The target is a helix-turn-helix DNA-binding protein from Providencia, or possibly one domain of it. The site is a largely helical surface where hydrophobic side chains lie among polar and charged ones.

Target sequence: MNNNHTISEIIGHKIKFIRERKKLPLQEVADAVGIDEMQQIRYEKGQSRIPIDKLKQYADYFGINMVTFFIFTEVEKKKIREHVKKTEKFIS

The starting design is an 87-residue minibinder: SALDLSAFSPAERRAVVRVYRVLVDAQDFTGEEEDAIDVAAELPGVEADRARGRLRITLGGRTVSVPRPKSPDELRALARRAEEALQ

A model of the two together, with the target as the first chain:
């Protein structure tokens, strides 16, 4: 069972949300973690899996604890649980 | 390892569920057990005890200990058992 894609989309959205709340340009955030702007866009859209060391760099840059990316709202939890249930039903 | 929460308070049981849920999601995201453990260890009061293969949770001045999962399948089983014990 693999929720990697769903979780990647959620975490990418959180990064975008924090960047927009802090009124930071894409390039500034990308520079802070050592990637180009296109890769930043891919991460924010969940189109590319963020390596854990990059996720830590985002956390450090934003001044938050990395575990915060894994504290999900009820809507996010429901999306993750719906994906798991679909996968289990399809496979079993 | 068997998970026995019979001596744990309701608050301690909730903390155990939180730890295992974070581990499940971090394991799914990273695909790496050590990375998932590193994420979970950033939860307040959570430490990995590598020598004993356990996770320690300190809450309200008391420390409880739960198994560190040895595989993704064991992790999901432990998470399910923790959630069942909470209900």

The binder's first helix faces target Ile7, Ile11, Leu55 and Phe70, while its second reaches target Asn65, Met66 and Val67. All structures and changes in binding are computed predictions, with nothing measured at the bench. Every mutation is in the binder, and each mutant is compared with the reference, the best design so far, initially the starting design.

## Mutant 1

Problem: What happens on changing phenylalanine 29 to tryptophan and arginine 76 to valine?

Solution: The calculation strongly disfavors the pair. In the reference, binder Phe29 nestles against target Ile7, Ser8, Ile11, Ile50, Leu55 and Phe70, and makes backbone hydrogen bonds with target Asn4 and Arg49. Binder Arg76, in the third helix, has no lasting contact. The mutant cannot be placed reliably, perhaps because tryptophan's double ring is too bulky.

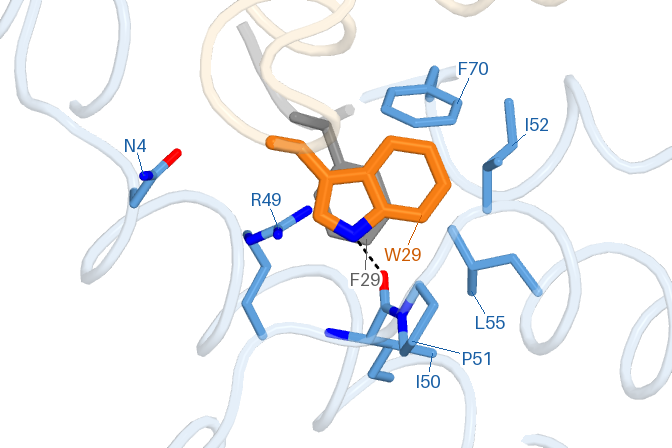
Phenylalanine 29 to tryptophan near target Ile50, Leu55 and Phe70, with the old side chain gray, the new one orange and target residues blue. The close-ups each come from a single predicted structure, whose polar contacts are dashed; the text goes by what most predictions agree on, which may be fewer bonds.

## Mutant 2

Problem: How do tyrosine 20 to isoleucine and phenylalanine 29 to glycine fare?

Solution: They are heavily disfavored, and no dependable complex emerges. Binder Tyr20 has no consistent target contact to lose. Glycine, however, removes the ring lying against the target's hydrophobic patch and tends to destabilize helices, making it the likelier cause.

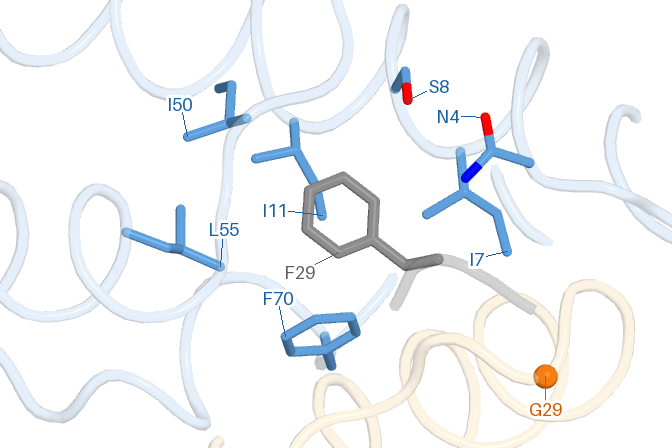
Phenylalanine 29 to glycine, overlaid on the reference pose near target Ile7, Ile11 and Phe70.

## Mutant 3

Problem: What if phenylalanine 29 to tryptophan accompanies aspartate 35 to phenylalanine?

Solution: Again the calculation is firmly against the mutant. Binder Asp35, in the second helix, rests on target Ile52. A hydrophobic replacement might suit that neighbor, but the binder's placement becomes uncertain, and any benefit could be masked by the tryptophan.

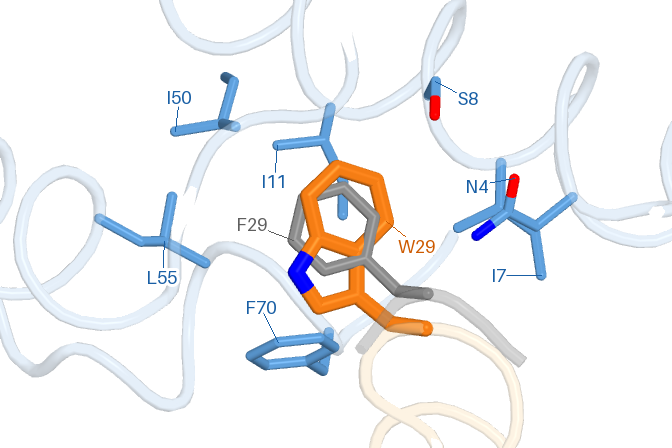
Phenylalanine 29 to tryptophan beside target Ile7, Ile11 and Leu55.

## Mutant 4

Problem: What follows from threonine 30 to valine and glutamate 42 to glutamine?

Solution: The mutant is strongly disfavored. Binder Val30 touches target Ile52 just as threonine does. Binder Glu42 lies against target Asn65, Met66 and Val67, with hydrogen bonds to Asn65 and the Met66 backbone, whereas Gln42 retains only Val67. Binder Asp35 also leaves target Ile52, and binder Val39 leaves target Met66. The second helix appears to loosen, though either mutation could contribute.

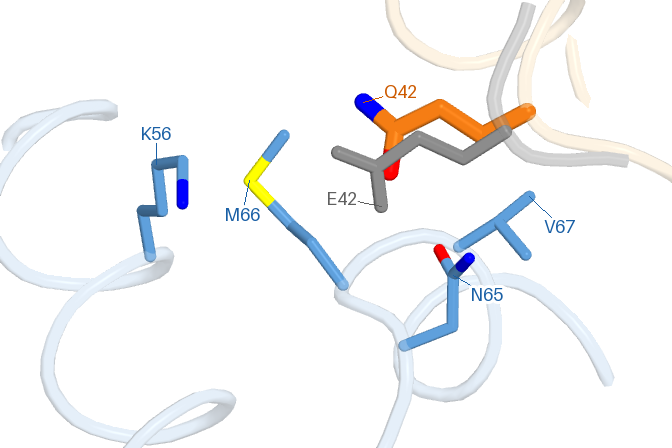
Glutamate 42 to glutamine near target Asn65, Met66 and Val67.

## Mutant 5

Problem: How does the calculation treat aspartate 28 to proline with phenylalanine 29 to leucine?

Solution: It disfavors them sharply and finds no trustworthy arrangement. Binder Asp28 touches target Asn3 and has a backbone hydrogen bond with target Asn4. Proline may distort this part of the first helix, while leucine offers the hydrophobic patch less surface than phenylalanine.

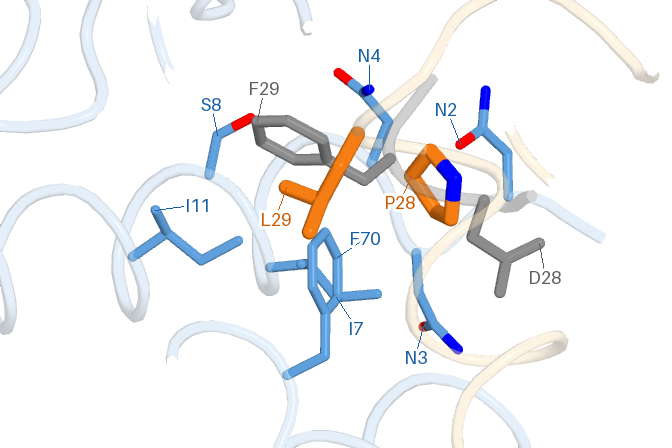
Aspartate 28 to proline and phenylalanine 29 to leucine, overlaid on the reference pose near target Asn3, Asn4 and Ile7.

## Mutant 6

Problem: What comes of phenylalanine 29 to tryptophan with glutamate 83 to alanine?

Solution: This combination is also heavily disfavored, with no reliable docking. Binder Glu83, in the third helix, makes no regular target contact. Tryptophan has now fared badly with different partners, suggesting that the patch needs a particular shape as well as aromatic character.

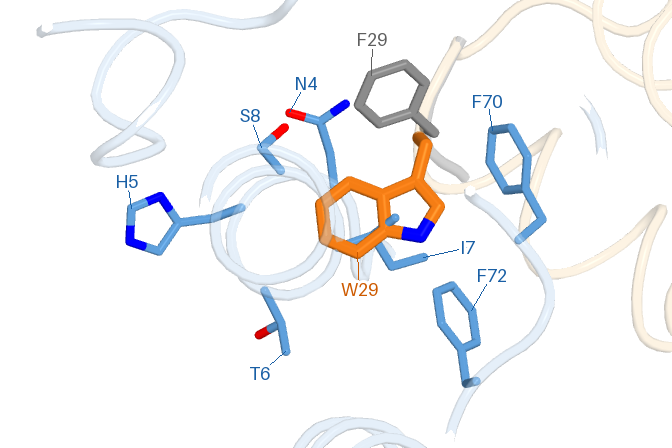
Phenylalanine 29 to tryptophan, overlaid on the reference pose near target Ile7, Phe70 and Phe72.

## Mutant 7

Problem: What is the effect of glutamate 42 to lysine and leucine 43 to arginine?

Solution: The calculation strongly disfavors them, leaving the complex unresolved. Binder Leu43, in the loop after the second helix, covers target Val67, a hydrophobic contact that arginine probably serves poorly. Lysine also replaces the hydrogen-bonding glutamate, but its own effect cannot be separated.

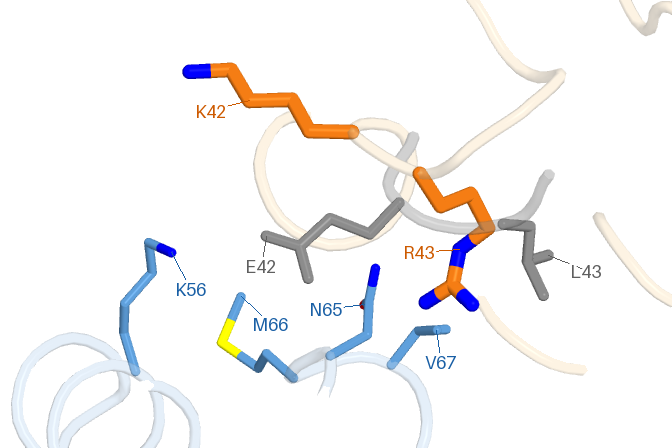
Glutamate 42 to lysine and leucine 43 to arginine, overlaid on the reference pose near target Lys56, Met66 and Val67.

## Mutant 8

Problem: How do phenylalanine 29 to aspartate and glutamate 83 to aspartate compare with the reference?

Solution: They are disfavored by a wide margin, and the binder has no convincing placement. The change at binder position 83 is conservative and outside the interface. Asp29 more plausibly explains the result, since burying a carboxylate among hydrophobic side chains is costly.

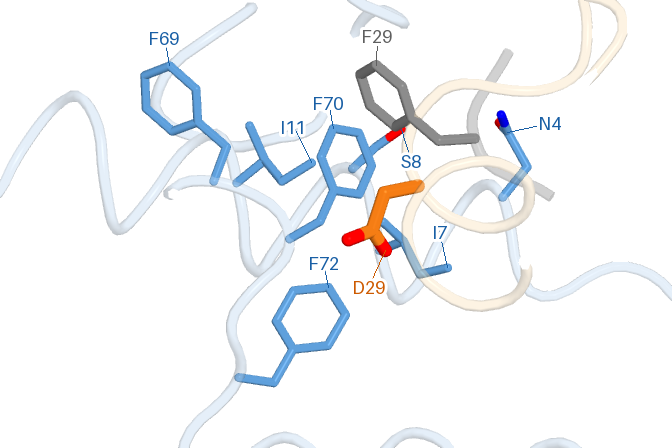
Phenylalanine 29 to aspartate, overlaid on the reference pose near target Ile7, Ile11 and Phe70.

## Mutant 9

Problem: What do aspartate 25 to tyrosine and alanine 26 to glutamate do?

Solution: They are strongly disfavored. In the reference, binder Asp25 touches target Ile7 and Phe72, and binder Ala26 touches target Phe70. The mutant docks differently: its Glu26 meets target Ile52, while its Tyr25 takes over much of the patch held by Phe29, hydrogen bonding with target Arg49 and Ile50. These larger side chains may not fit the original arrangement, and many contacts at one residue need not improve the whole.

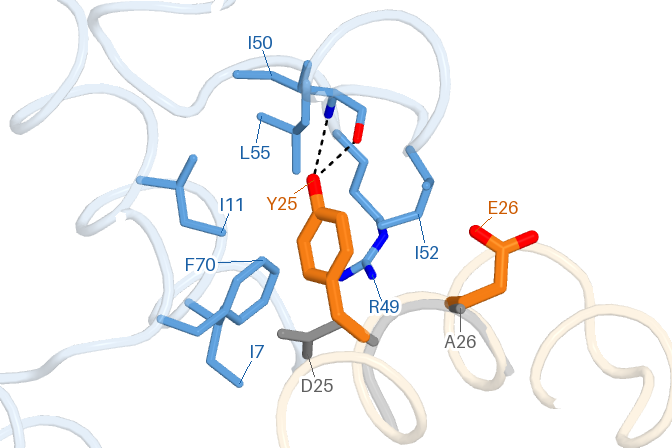
Aspartate 25 to tyrosine and alanine 26 to glutamate near target Ile7, Ile52 and Phe70, with the old binder overlaid on the new pose.

## Mutant 10

Problem: What about aspartate 35 to asparagine with glutamate 42 to aspartate?

Solution: Conservative as they look, the calculation heavily disfavors them and cannot settle on a complex. Asparagine removes a charge beside target Ile52, and the shorter aspartate may fall short of the target's Met66 backbone. Which matters more is unclear.

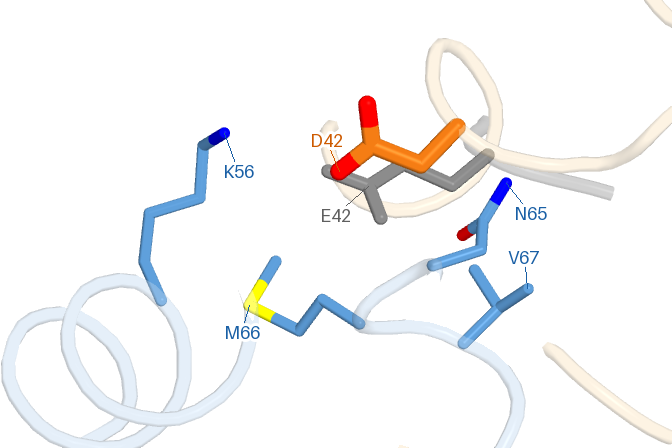
Glutamate 42 to aspartate near target Asn65, Met66 and Val67.

## Mutant 11

Problem: How are alanine 26 to glutamate and aspartate 28 to threonine received?

Solution: The pair is sharply disfavored, with no credible docking. Glutamate puts bulk and charge where a small methyl group meets target Phe70, a likely mismatch. Threonine, branched close to the backbone, may also disturb the helix beside target Asn3 and Asn4.

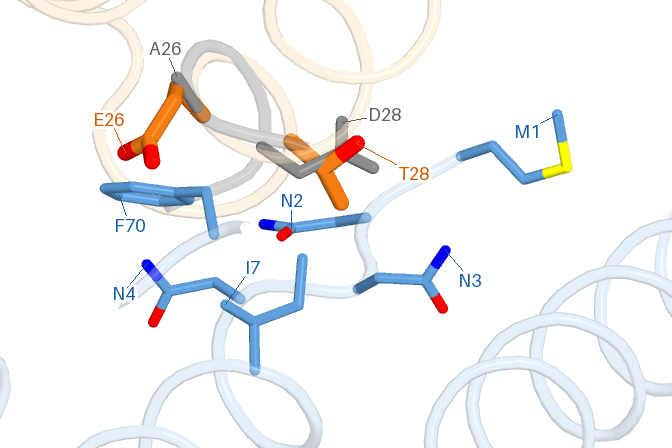
Alanine 26 to glutamate and aspartate 28 to threonine, overlaid on the reference pose near target Asn3, Asn4 and Phe70.

## Mutant 12

Problem: What results from phenylalanine 29 to valine and aspartate 35 to glutamate?

Solution: The calculation strongly disfavors this mutant. Binder Glu35 still touches target Ile52, but binder Val29 reaches only target Ile7 and Phe70. The binder shifts, its Asp28 gaining a backbone hydrogen bond with target Asn2 while its second helix loses contacts with target Met66 and Val67. Valine seems too small to hold the original position.

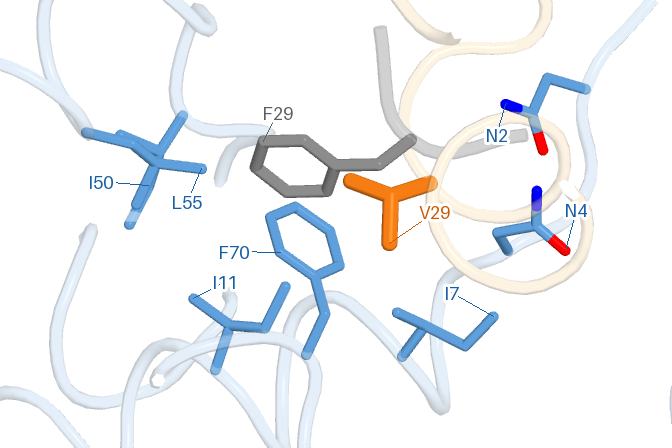
Phenylalanine 29 to valine beside target Ile7, Ile11 and Phe70.

## Mutant 13

Problem: What if aspartate 25 to glutamate joins phenylalanine 29 to leucine?

Solution: The result is heavily disfavored, and the binding geometry is uncertain. Glutamate extends a negative charge beside target Ile7 and Phe72, while leucine gives up the flat ring next to target Phe70. Either could be responsible.

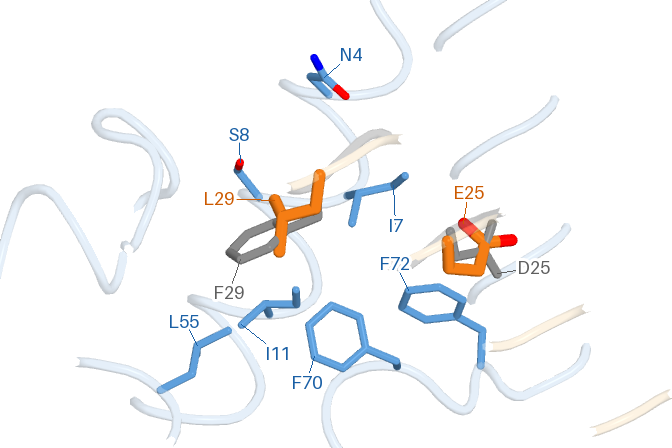
Aspartate 25 to glutamate and phenylalanine 29 to leucine near target Ile7, Phe70 and Phe72.

## Mutant 14

Problem: How do aspartate 28 to threonine and valine 39 to tyrosine perform?

Solution: They are strongly disfavored, yielding no dependable structure for the complex. Binder Val39 fits against target Met66, Val67 and Phe70, where tyrosine may be too large. Thr28 appears in an earlier disfavored mutant and may share the blame.

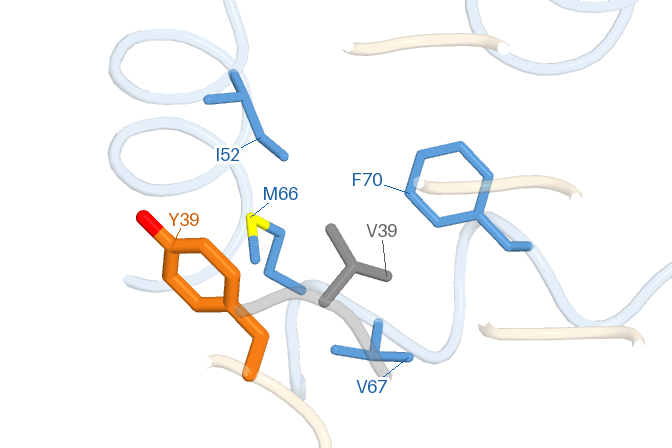
Valine 39 to tyrosine near target Met66, Val67 and Phe70.

## Mutant 15

Problem: What happens with phenylalanine 29 to leucine and arginine 76 to leucine?

Solution: The calculation sharply disfavors them and cannot place the binder with confidence. Since binder Arg76 lies outside the interface, suspicion falls on Leu29. Hydrophobicity alone apparently does not replace phenylalanine's fit.

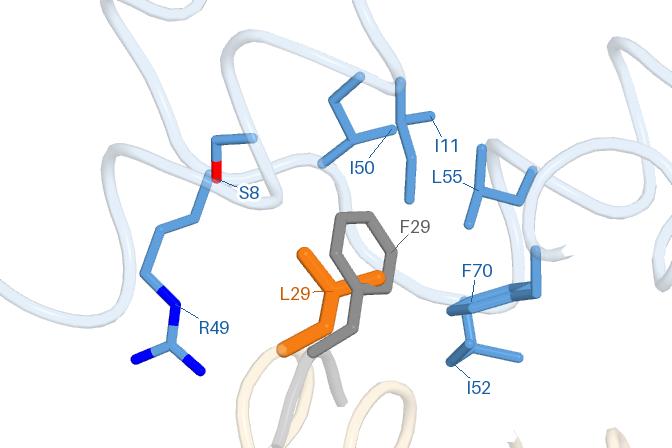
Phenylalanine 29 to leucine beside target Ile11, Ile50 and Leu55.

## Mutant 16

Problem: What is the effect of aspartate 25 to threonine and glutamate 42 to arginine?

Solution: The pair is favored by the calculation and becomes the reference. Binder Thr25 keeps target Ile7 and Phe72 and adds Phe70, plausibly because a small uncharged side chain suits these neighbors. Binder Arg42 retains the backbone hydrogen bond with target Asn65 and packing against Met66, but gives up glutamate's other contacts and approaches the like-charged target Lys56.

Elsewhere, binder Phe29 trades its hydrogen bond with target Arg49 for packing, binder Asp35 leaves target Ile52, and binder Val39 leaves target Met66. The contacts do not fully explain the gain, and neither mutation can be credited alone.

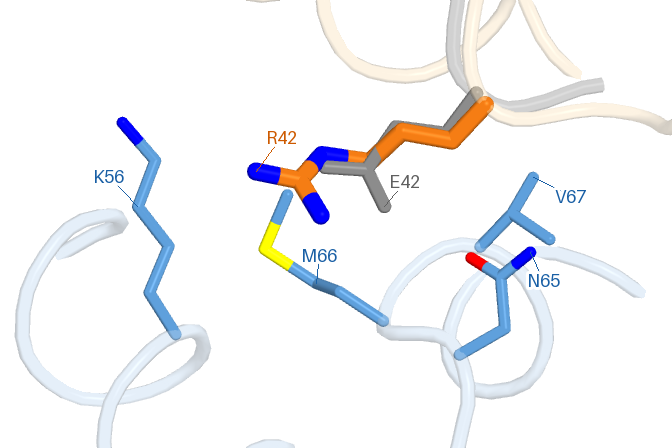
Glutamate 42 to arginine near target Lys56, Asn65 and Met66.

## Mutant 17

Problem: With Thr25 and Arg42 carried forward, how do phenylalanine 29 to arginine and arginine 42 to glutamine fare?

Solution: They are heavily disfavored, and no reliable complex forms in the model. Arg29 would bring a charge into the hydrophobic patch and near target Arg49. Gln42 may additionally weaken the contacts with target Asn65 and Met66.

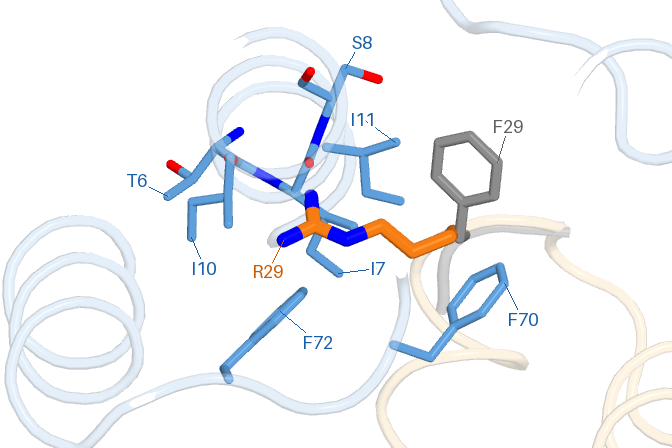
Phenylalanine 29 to arginine, overlaid on the reference pose near target Ile7, Ile11 and Phe70.

## Mutant 18

Problem: What follows from aspartate 28 to asparagine and valine 39 to threonine?

Solution: The calculation strongly disfavors them, leaving the placement in doubt. In this reference, binder Asp28 only grazes target Asn3, Asn4 and Ile7, while binder Val39 presses on target Val67 and Phe70. Threonine keeps valine's shape but offers these hydrophobic neighbors a hydroxyl, a plausible penalty, though losing the aspartate's charge may also matter.

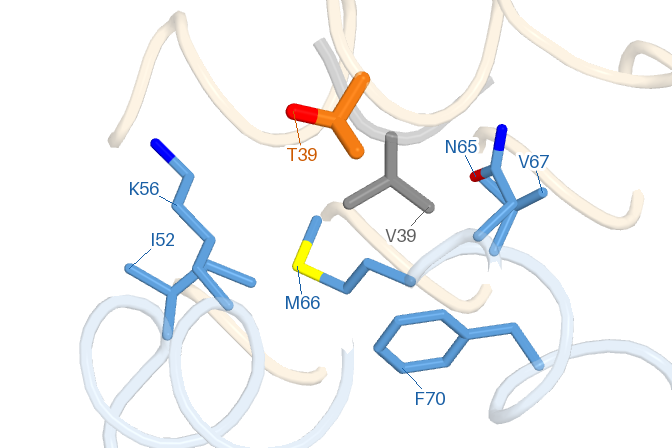
Valine 39 to threonine near target Met66, Val67 and Phe70.

## Mutant 19

Problem: What follows from threonine 25 to asparagine and valine 39 to isoleucine?

Solution: The calculation favors this mutant, making it the new reference. Binder Asn25 gives up target Ile7, stays against Phe70 and Phe72, and hydrogen bonds to the Phe70 backbone. Binder Ile39, one carbon larger than valine, regains target Met66 while keeping Val67 and Phe70. Binder Val22 now reaches target Phe70, and binder Asp28 hydrogen bonds to target Asn3 and touches Ile7. Both mutations plausibly improve the fit, but their shares are unknown.

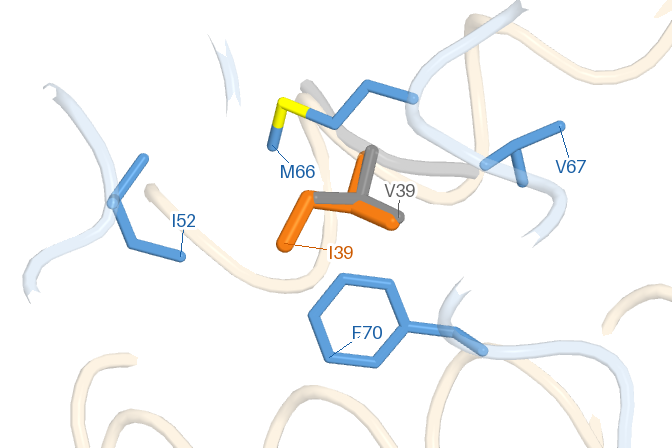
Valine 39 to isoleucine near target Met66, Val67 and Phe70.

## What the target wants

Mutant 19 is the best design overall, strongly favored over the start and with a confidently predicted interface. It carries aspartate 25 to asparagine, valine 39 to isoleucine and glutamate 42 to arginine.

Final sequence: SALDLSAFSPAERRAVVRVYRVLVNAQDFTGEEEDAIDIAARLPGVEADRARGRLRITLGGRTVSVPRPKSPDELRALARRAEEALQ

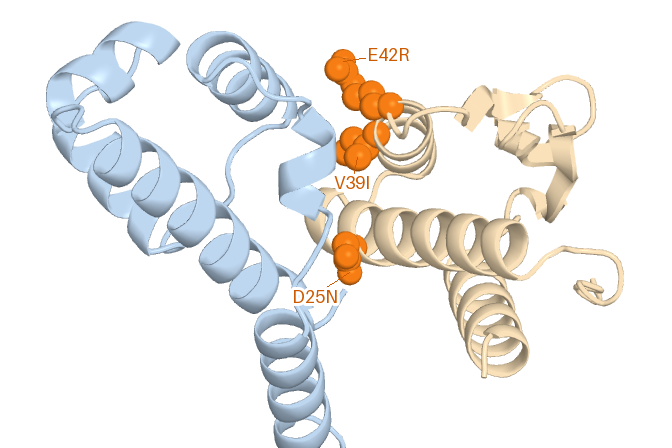
The final complex, with the target pale blue, the binder pale orange and side chains differing from the start as orange spheres.

The predictions favor phenylalanine at binder position 29, filling the patch around target Ile7, Ile11, Ile50, Leu55 and Phe70. Every mutant replacing it is strongly disfavored, although each carries a second mutation. They also favor hydrophobic cover for target Met66, Val67 and Phe70, supplied by binder Ile39 together with Val22, Ala26 and Leu43.

Around this core, the favored designs have a small, neutral polar residue at binder position 25 and keep Asp28 and Thr30. Arginine at binder position 42 is compatible with improved predicted binding, but its benefit is unproven, and it sits near the like-charged target Lys56.

The predictions, all drawn from paired mutations, argue against resizing or charging binder position 29, placing a bulky or polar residue at 39, enlarging 25 to tyrosine or glutamate, and putting charges at 26 or 43, where the binder meets the target's hydrophobic surface.